Biochemist: The target is a bacterial DUF3126 domain-containing protein: MNADEIKKLDNYFKTIFQNSALQVKARPKKDDSCEVYIRDEFLGIIYRDEDEDELSYNFSMAILDVDLEN

The starting nanobody, numbered sequentially along its chain, is: QVQLVESGGGLVQAGGSLRLSCAASGSFIHILAQGWYRQAPGKQRELVAVIKRIRRKKYADSVEGRSTISSDNAKNTVYLQLSSLKPEDTAVYYCNAYIPIDDGDPKAREYWGQGTQVTVSS

A model of the two together, with the target as the first chain:
């Protein structure tokens, strides 16, 4: 994924979640995905999904049972 | 793949202290949670302490106030400091870690170490 694409996704996440601490960062060795952080904490991965003329992006965040406990 | 290696176990007198280490190595994106469980002879494996995202921590009631979990992200290592040790703390201590699958699957995979023996003598 190129820098322009990463910047667009970064702006989108900050806007839709209303949180400037969210960051979308490139992956050095993967060009089909990027990483999402909040204040340097890893949240999940955005995968680029291109099927012919259809481009979309899917955000996947594993939520652990231990994350749901106090 | 991912490997977890525990160290720091051993024999210690009651009232003493130990520091357990769990180093993660291999090819992985990030560790979502890493912690310590223990199993005494004839008992079920139980949580001791876990460190989660946004540095949230949970301790079992049996070790609260006598244990501290901490991490060194640069070394992919988690530490468990145990103090005021009691004979009932004698167990095999296991490290585990939850790591996301890097293939579009929304699931994280759970990894376990081989365990390190802690023996507390009176």
């Amino acid at each position: 994924m190129n820098a322009d694409e990463i910047k667009k996704l970064d702006n989108y996440f900050k806007t839709i979640f209303q949180n400037s601490a969210l960051q979308v960062k490139a992956r050095p060795k993967k060009d089909d995905s990027c990483e999402v952080y909040i204040r340097d904490e890893f949240l999940g991965i955005i995968y680029r999904d291109e099927d012919e003329d259809e481009l979309s992006y899917n955000f996947s965040m594993a939520i652990l049972d231990v994350d749901l406990e106090n | 793949q991912v490997q977890l290696v525990e160290s720091g176990g051993g024999l210690v007198q009651a009232g003493g202290s130990l520091r357990l280490s769990c180093a993660a190595s291999g090819s992985f994106i990030h560790i979502l949670a890493q912690g310590w469980y223990r199993q005494a002879p004839g008992k079920q494996r139980e949580l001791v302490a876990v460190i989660k995202r946004i540095r949230r921590k949970k301790y079992a009631d049996s070790v609260e106030g006598r244990s501290t979990i901490s991490s060194d992200n640069a070394k992919n290592t988690v530490y468990l400091q145990l103090s005021s040790l009691k004979p009932e703390d004698t167990a095999v201590y296991y490290c585990n870690a939850y790591i996301p699958i890097d293939d579009g699957d929304p699931k994280a995979r759970e990894y376990w170490g081989q365990g390190t023996q802690v023996t507390v003598s009176s």

Structural biologist: Every structure and binding outcome here comes from prediction rather than measurement.

Biochemist: What does mutating the binder's arginine 53 to alanine do?

Structural biologist: The mutant is expected to be a weaker binder. In CDR2, Arg53 hydrogen-bonds to the backbone of target Leu43 and Ala62 and forms a salt bridge with Asp67. Alanine's methyl can do neither, and no reliable binding mode emerges.

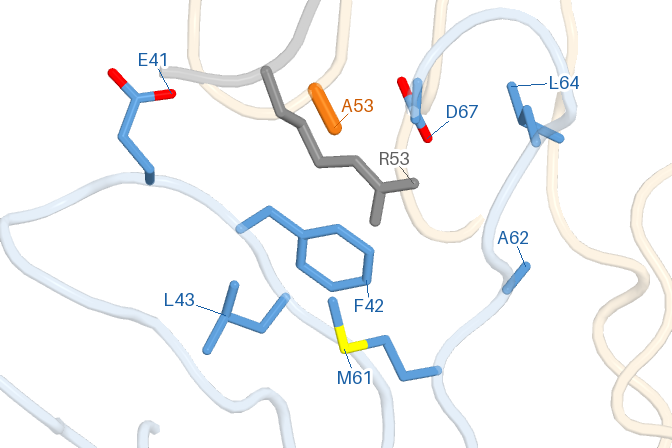
Arginine 53 to alanine near target Leu43, Ala62 and Asp67, with the old side chain gray, the new one orange and target residues blue. In every panel, a dashed line is a polar contact in that particular model; the text follows the consensus of the predictions, so the two can differ.

Biochemist: What about arginine 55 to leucine, glycine 104 to arginine and proline 106 to tyrosine together?

Structural biologist: Predicted binding is about unchanged, so the starting design stays. In CDR3, Tyr106 lies against a broad target patch including Phe42 and Ile45, while position 104 trades a hydrogen bond with target Tyr47 for one to Arg48's backbone. Position 55 stays peripheral. More contact need not help.

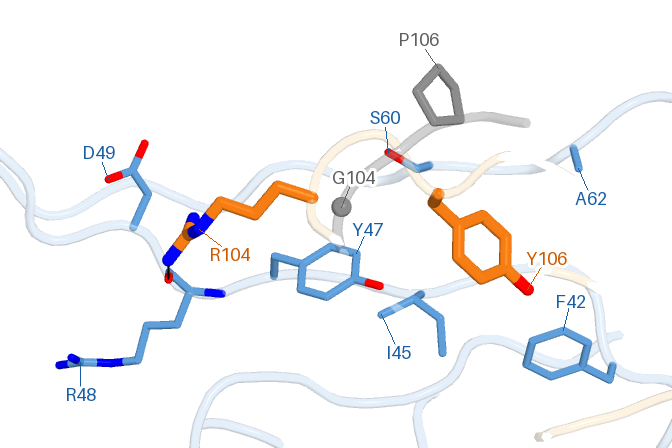
Proline 106 to tyrosine and glycine 104 to arginine, near target Phe42, Ile45, Tyr47 and Arg48.

Biochemist: And leucine 32 to alanine?

Structural biologist: That is computed to be unfavorable. This CDR1 leucine rests against target Phe42 and Leu64, and with alanine the binder's placement becomes uncertain. The hydrophobic patch probably needs a larger side chain.

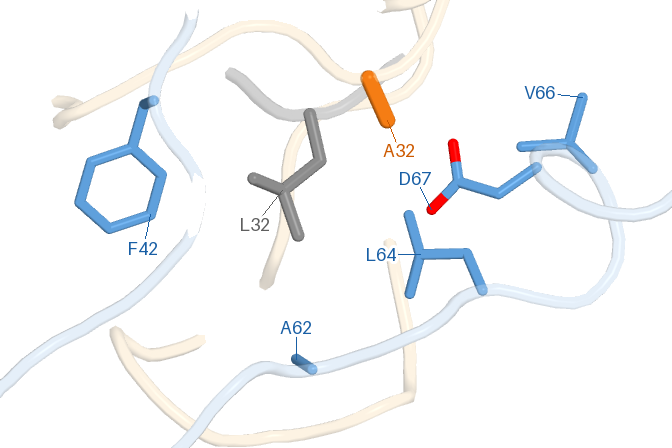
Leucine 32 to alanine beside target Phe42 and Leu64.

Biochemist: How does tyrosine 98 to arginine fare?

Structural biologist: It is expected to be a stronger binder and becomes the running best. Like the tyrosine, this CDR3 arginine leans on target Leu64, but its positive tip adds a salt bridge with Asp65, the likely benefit. Binder Lys52 and Arg53 also gain contact with target Asp67.

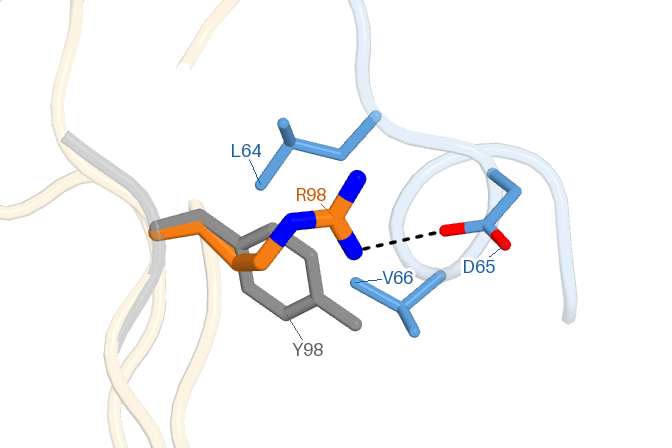
Tyrosine 98 to arginine beside target Leu64 and Asp65.

Biochemist: With Arg98 in place, what about isoleucine 54 to phenylalanine?

Structural biologist: The mutation is computed to be favorable and is kept. Ile54, in CDR2, makes a backbone hydrogen bond to target Glu41, whereas the ring spreads across Ile38, Glu41 and Leu43. That nonpolar coverage apparently outweighs losing the recently gained Asp67 contacts.

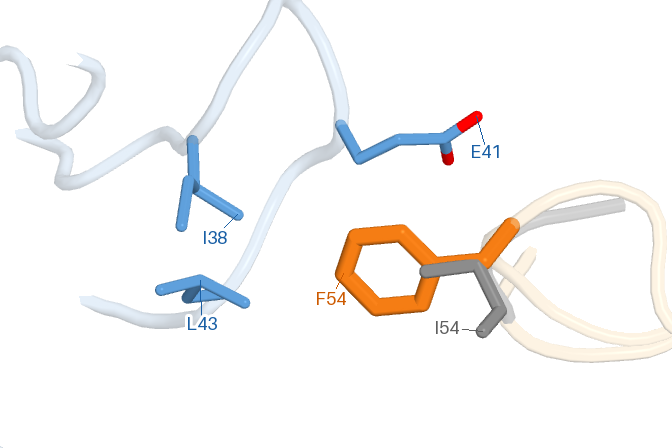
Isoleucine 54 to phenylalanine among target Ile38, Glu41 and Leu43.

Biochemist: Suppose we combine phenylalanine 54 to leucine, proline 100 to alanine and lysine 107 to arginine?

Structural biologist: Expected binding is much the same, and the running best stands. Leu54 retains only target Glu41, Ala100 merely grazes Phe42, and Arg107 finds no lasting partner. Binder Lys52 and Arg53 regain contacts with target Asp67, perhaps compensating.

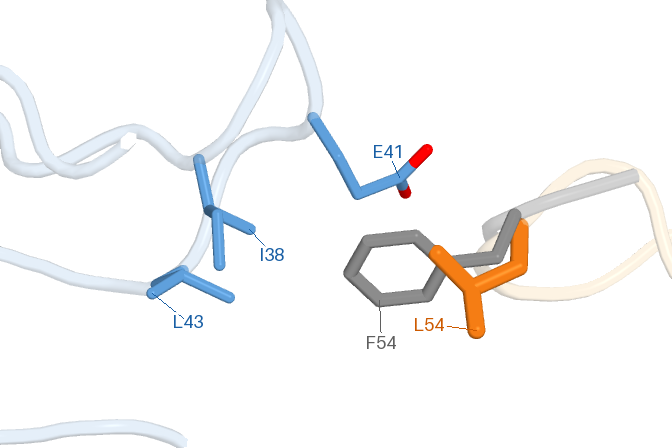
Phenylalanine 54 to leucine near target Ile38, Glu41 and Leu43.

Biochemist: And arginine 56 to lysine alone?

Structural biologist: It is computed to be neutral and is not adopted. Arg56, in CDR2, hydrogen-bonds to the backbone of target Asp67 and Glu69, while lysine holds no consistent contact. Those bonds seem dispensable.

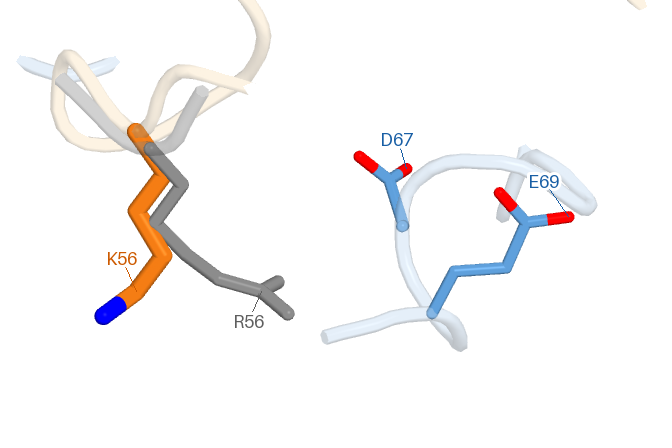
Arginine 56 to lysine near target Asp67 and Glu69.

Biochemist: What comes of arginine 53 to proline, phenylalanine 54 to leucine and aspartate 102 to glutamine?

Structural biologist: This mutant is expected to be a far weaker binder, with no trustworthy placement. Proline cannot supply Arg53's hydrogen bonds or salt bridge, leucine removes the ring, and glutamine lacks the charge that pairs with target Arg27. The alanine result makes position 53 a suspect, but the effects are not separated.

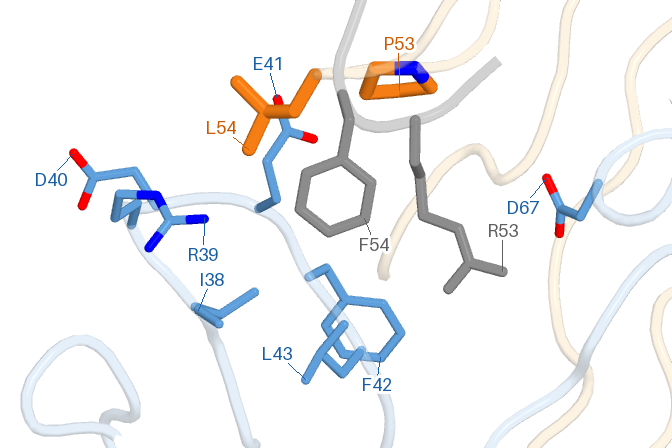
Arginine 53 to proline and phenylalanine 54 to leucine, overlaid on the running best near target Glu41, Leu43 and Asp67.

Biochemist: How about arginine 53 to valine, arginine 98 to leucine and proline 106 to methionine?

Structural biologist: The combination is computed to be highly unfavorable, and no dependable complex forms. Pro106 has little contact to lose, but the arginines pair with target Asp67 and Asp65. Nonpolar replacements plausibly leave that acidic stretch unmatched.

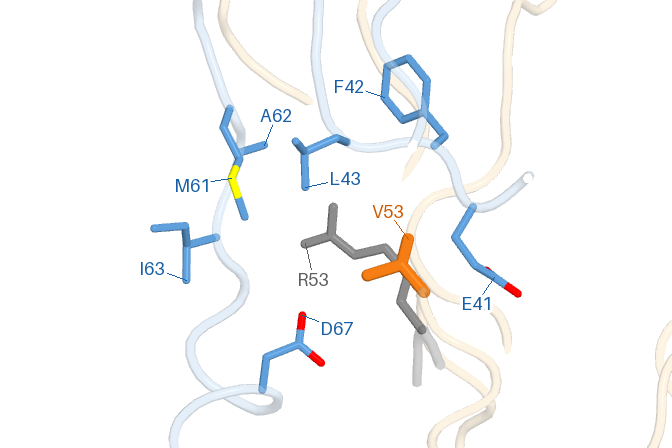
Arginine 53 to valine near target Leu43, Ala62 and Asp67.

Biochemist: What of isoleucine 29 to valine, arginine 56 to lysine and proline 106 to glycine?

Structural biologist: Together they are computed to be favorable, and all carry forward. Val29, in CDR1, keeps target Phe42 but gives up Ile45, and Lys56 again lacks a regular partner. Gly106 gains a backbone hydrogen bond to target Ser60, possible because glycine has the amide hydrogen proline lacks. That may help, though it is not isolated.

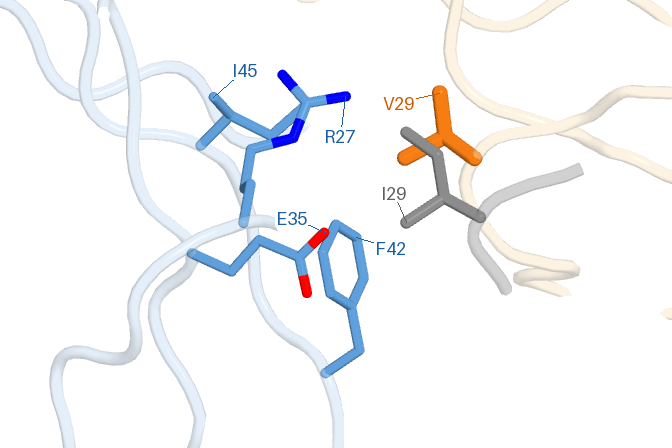
Isoleucine 29 to valine near target Phe42 and Ile45.

Biochemist: Then glycine 106 to threonine?

Structural biologist: A weaker binder is expected. Threonine touches target Ser60 without the hydrogen bond, and binder Asp103 and Gly104 lose their backbone bonds to target Tyr47. Its branching may disturb the loop's shape. Size alone seems an unlikely cause, since tyrosine is tolerated in the earlier combination.

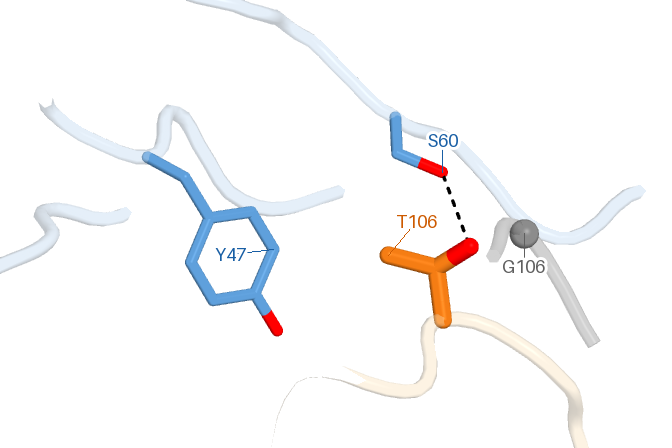
Glycine 106 to threonine near target Tyr47 and Ser60.

Biochemist: What happens with lysine 52 to alanine, proline 100 to leucine and lysine 107 to arginine?

Structural biologist: We get a new running best, expected to be a stronger binder. Ala52 gives up hydrogen bonds to the backbone of target Val66 and Glu69 but still touches Val66, joined by binder Val50. Leu100 covers target Phe42 and Ile45, where proline only brushes Phe42, and Arg107 has no stable contact. Better hydrophobic packing is a plausible explanation, but no single mutation can be credited.

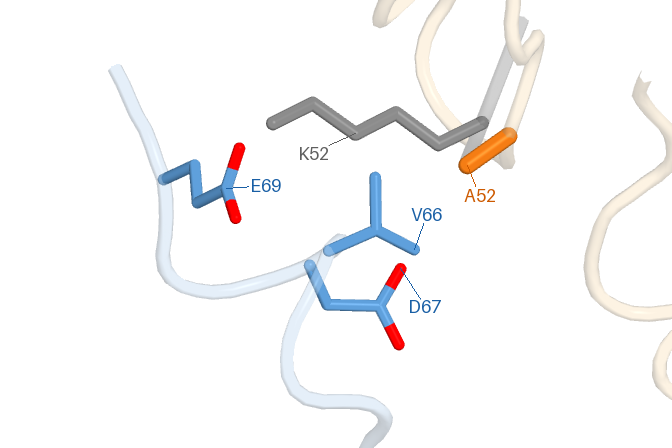
Lysine 52 to alanine near target Val66, Asp67 and Glu69.

Biochemist: And valine 29 to alanine?

Structural biologist: That mutant is expected to be a weaker binder. Valine meets target Glu35, Phe42 and Ile45, while alanine just skims Arg27. Binder Asp102 also loses its salt bridges to target Arg27 and Lys30, and new contacts from binder His30 and Asp103 apparently fail to compensate.

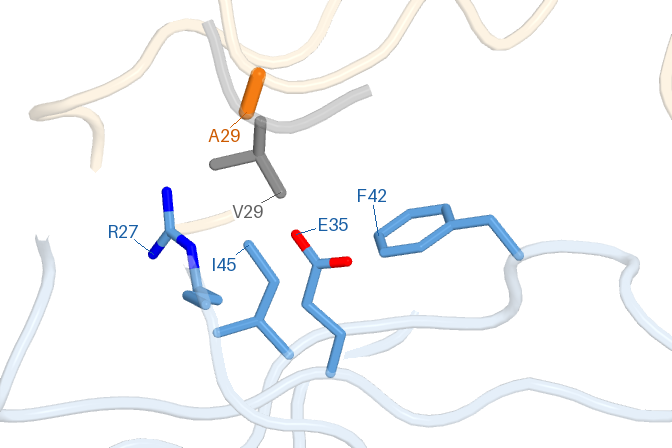
Valine 29 to alanine near target Arg27, Glu35, Phe42 and Ile45.

Biochemist: What does aspartate 105 to tyrosine do?

Structural biologist: It is computed to be favorable and joins the running best. The aspartate hardly reaches target Tyr47 and Ser60, whereas Tyr105 hydrogen-bonds to Ser60 through its backbone. Binder Lys56 also gains a bond to target Val66's backbone. The contacts reveal no clear role for the ring itself.

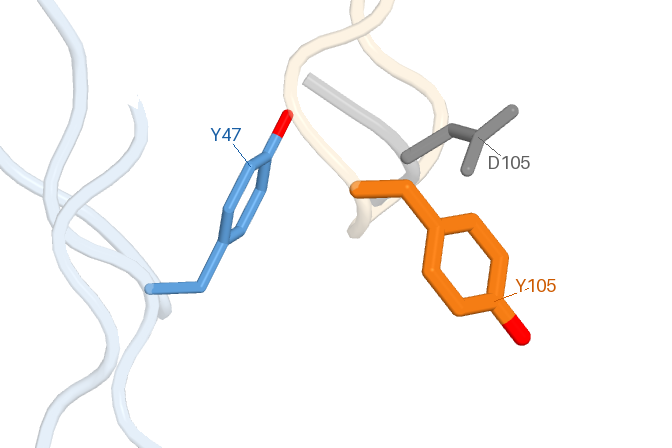
Aspartate 105 to tyrosine near target Tyr47.

Biochemist: How about aspartate 102 to methionine?

Structural biologist: The change is computed to be unfavorable. This CDR3 aspartate forms salt bridges with target Arg27 and Lys30 and a hydrogen bond with Tyr47. Methionine substitutes packing against Arg27, Ile45 and Tyr47, probably a poor trade at a positively charged site.

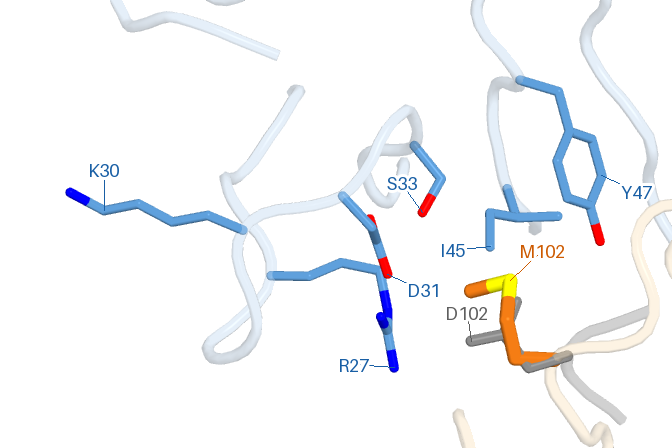
Aspartate 102 to methionine near target Arg27, Lys30, Ile45 and Tyr47.

Biochemist: And aspartate 103 to methionine?

Structural biologist: Here a much weaker binder is expected. Asp103 only grazes target Tyr47, and methionine makes no persistent contact. Binder Asp102 loses its bond to Tyr47, and binder Lys56 lets go of target Val66. An altered loop shape is possible, but the contacts do not explain so large a drop.

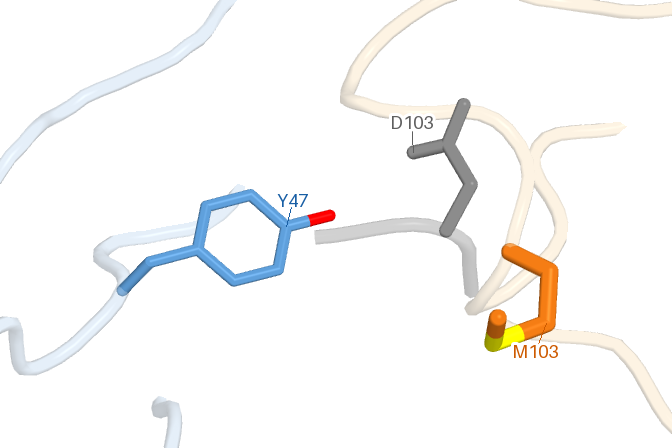
Aspartate 103 to methionine near target Tyr47.

Biochemist: Which design is best overall?

Structural biologist: The mutant that adds Tyr105, which also carries Val29, Ala52, Phe54, Lys56, Arg98, Leu100, Gly106 and Arg107. It is expected to be a far stronger binder than the start, with a confidently predicted interface.

Its sequence is: QVQLVESGGGLVQAGGSLRLSCAASGSFVHILAQGWYRQAPGKQRELVAVIARFRKKKYADSVEGRSTISSDNAKNTVYLQLSSLKPEDTAVYYCNARILIDDGYGRAREYWGQGTQVTVSS

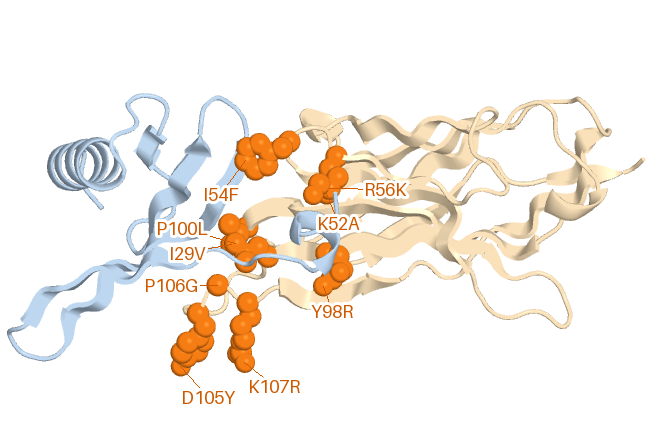
The final complex, with the target pale blue, the binder pale orange and side chains that differ from the start as orange spheres.

Biochemist: So what does this target want from a binder?

Structural biologist: The predictions favor hydrophobic cover with matched charges around it. Binder Val29, Leu32 and Leu100 cover the target patch of Phe42, Ile45 and Leu64, and an aromatic ring at 54 suits target Ile38 and Leu43. Arginines at 53 and 98 pair with target Asp67 and Asp65, with Arg53 also bonding to the target's backbone, while an aspartate at 102 meets target Arg27 and Lys30. The binder's backbone from 104 to 106 bonds to target Tyr47 and Ser60, with tyrosine favored at 105 and glycine over threonine at 106.

The predictions argue against replacing Arg53, shrinking position 29 or 32 to alanine, and putting methionine in place of Asp102 or Asp103, even though Asp103 hardly meets the target.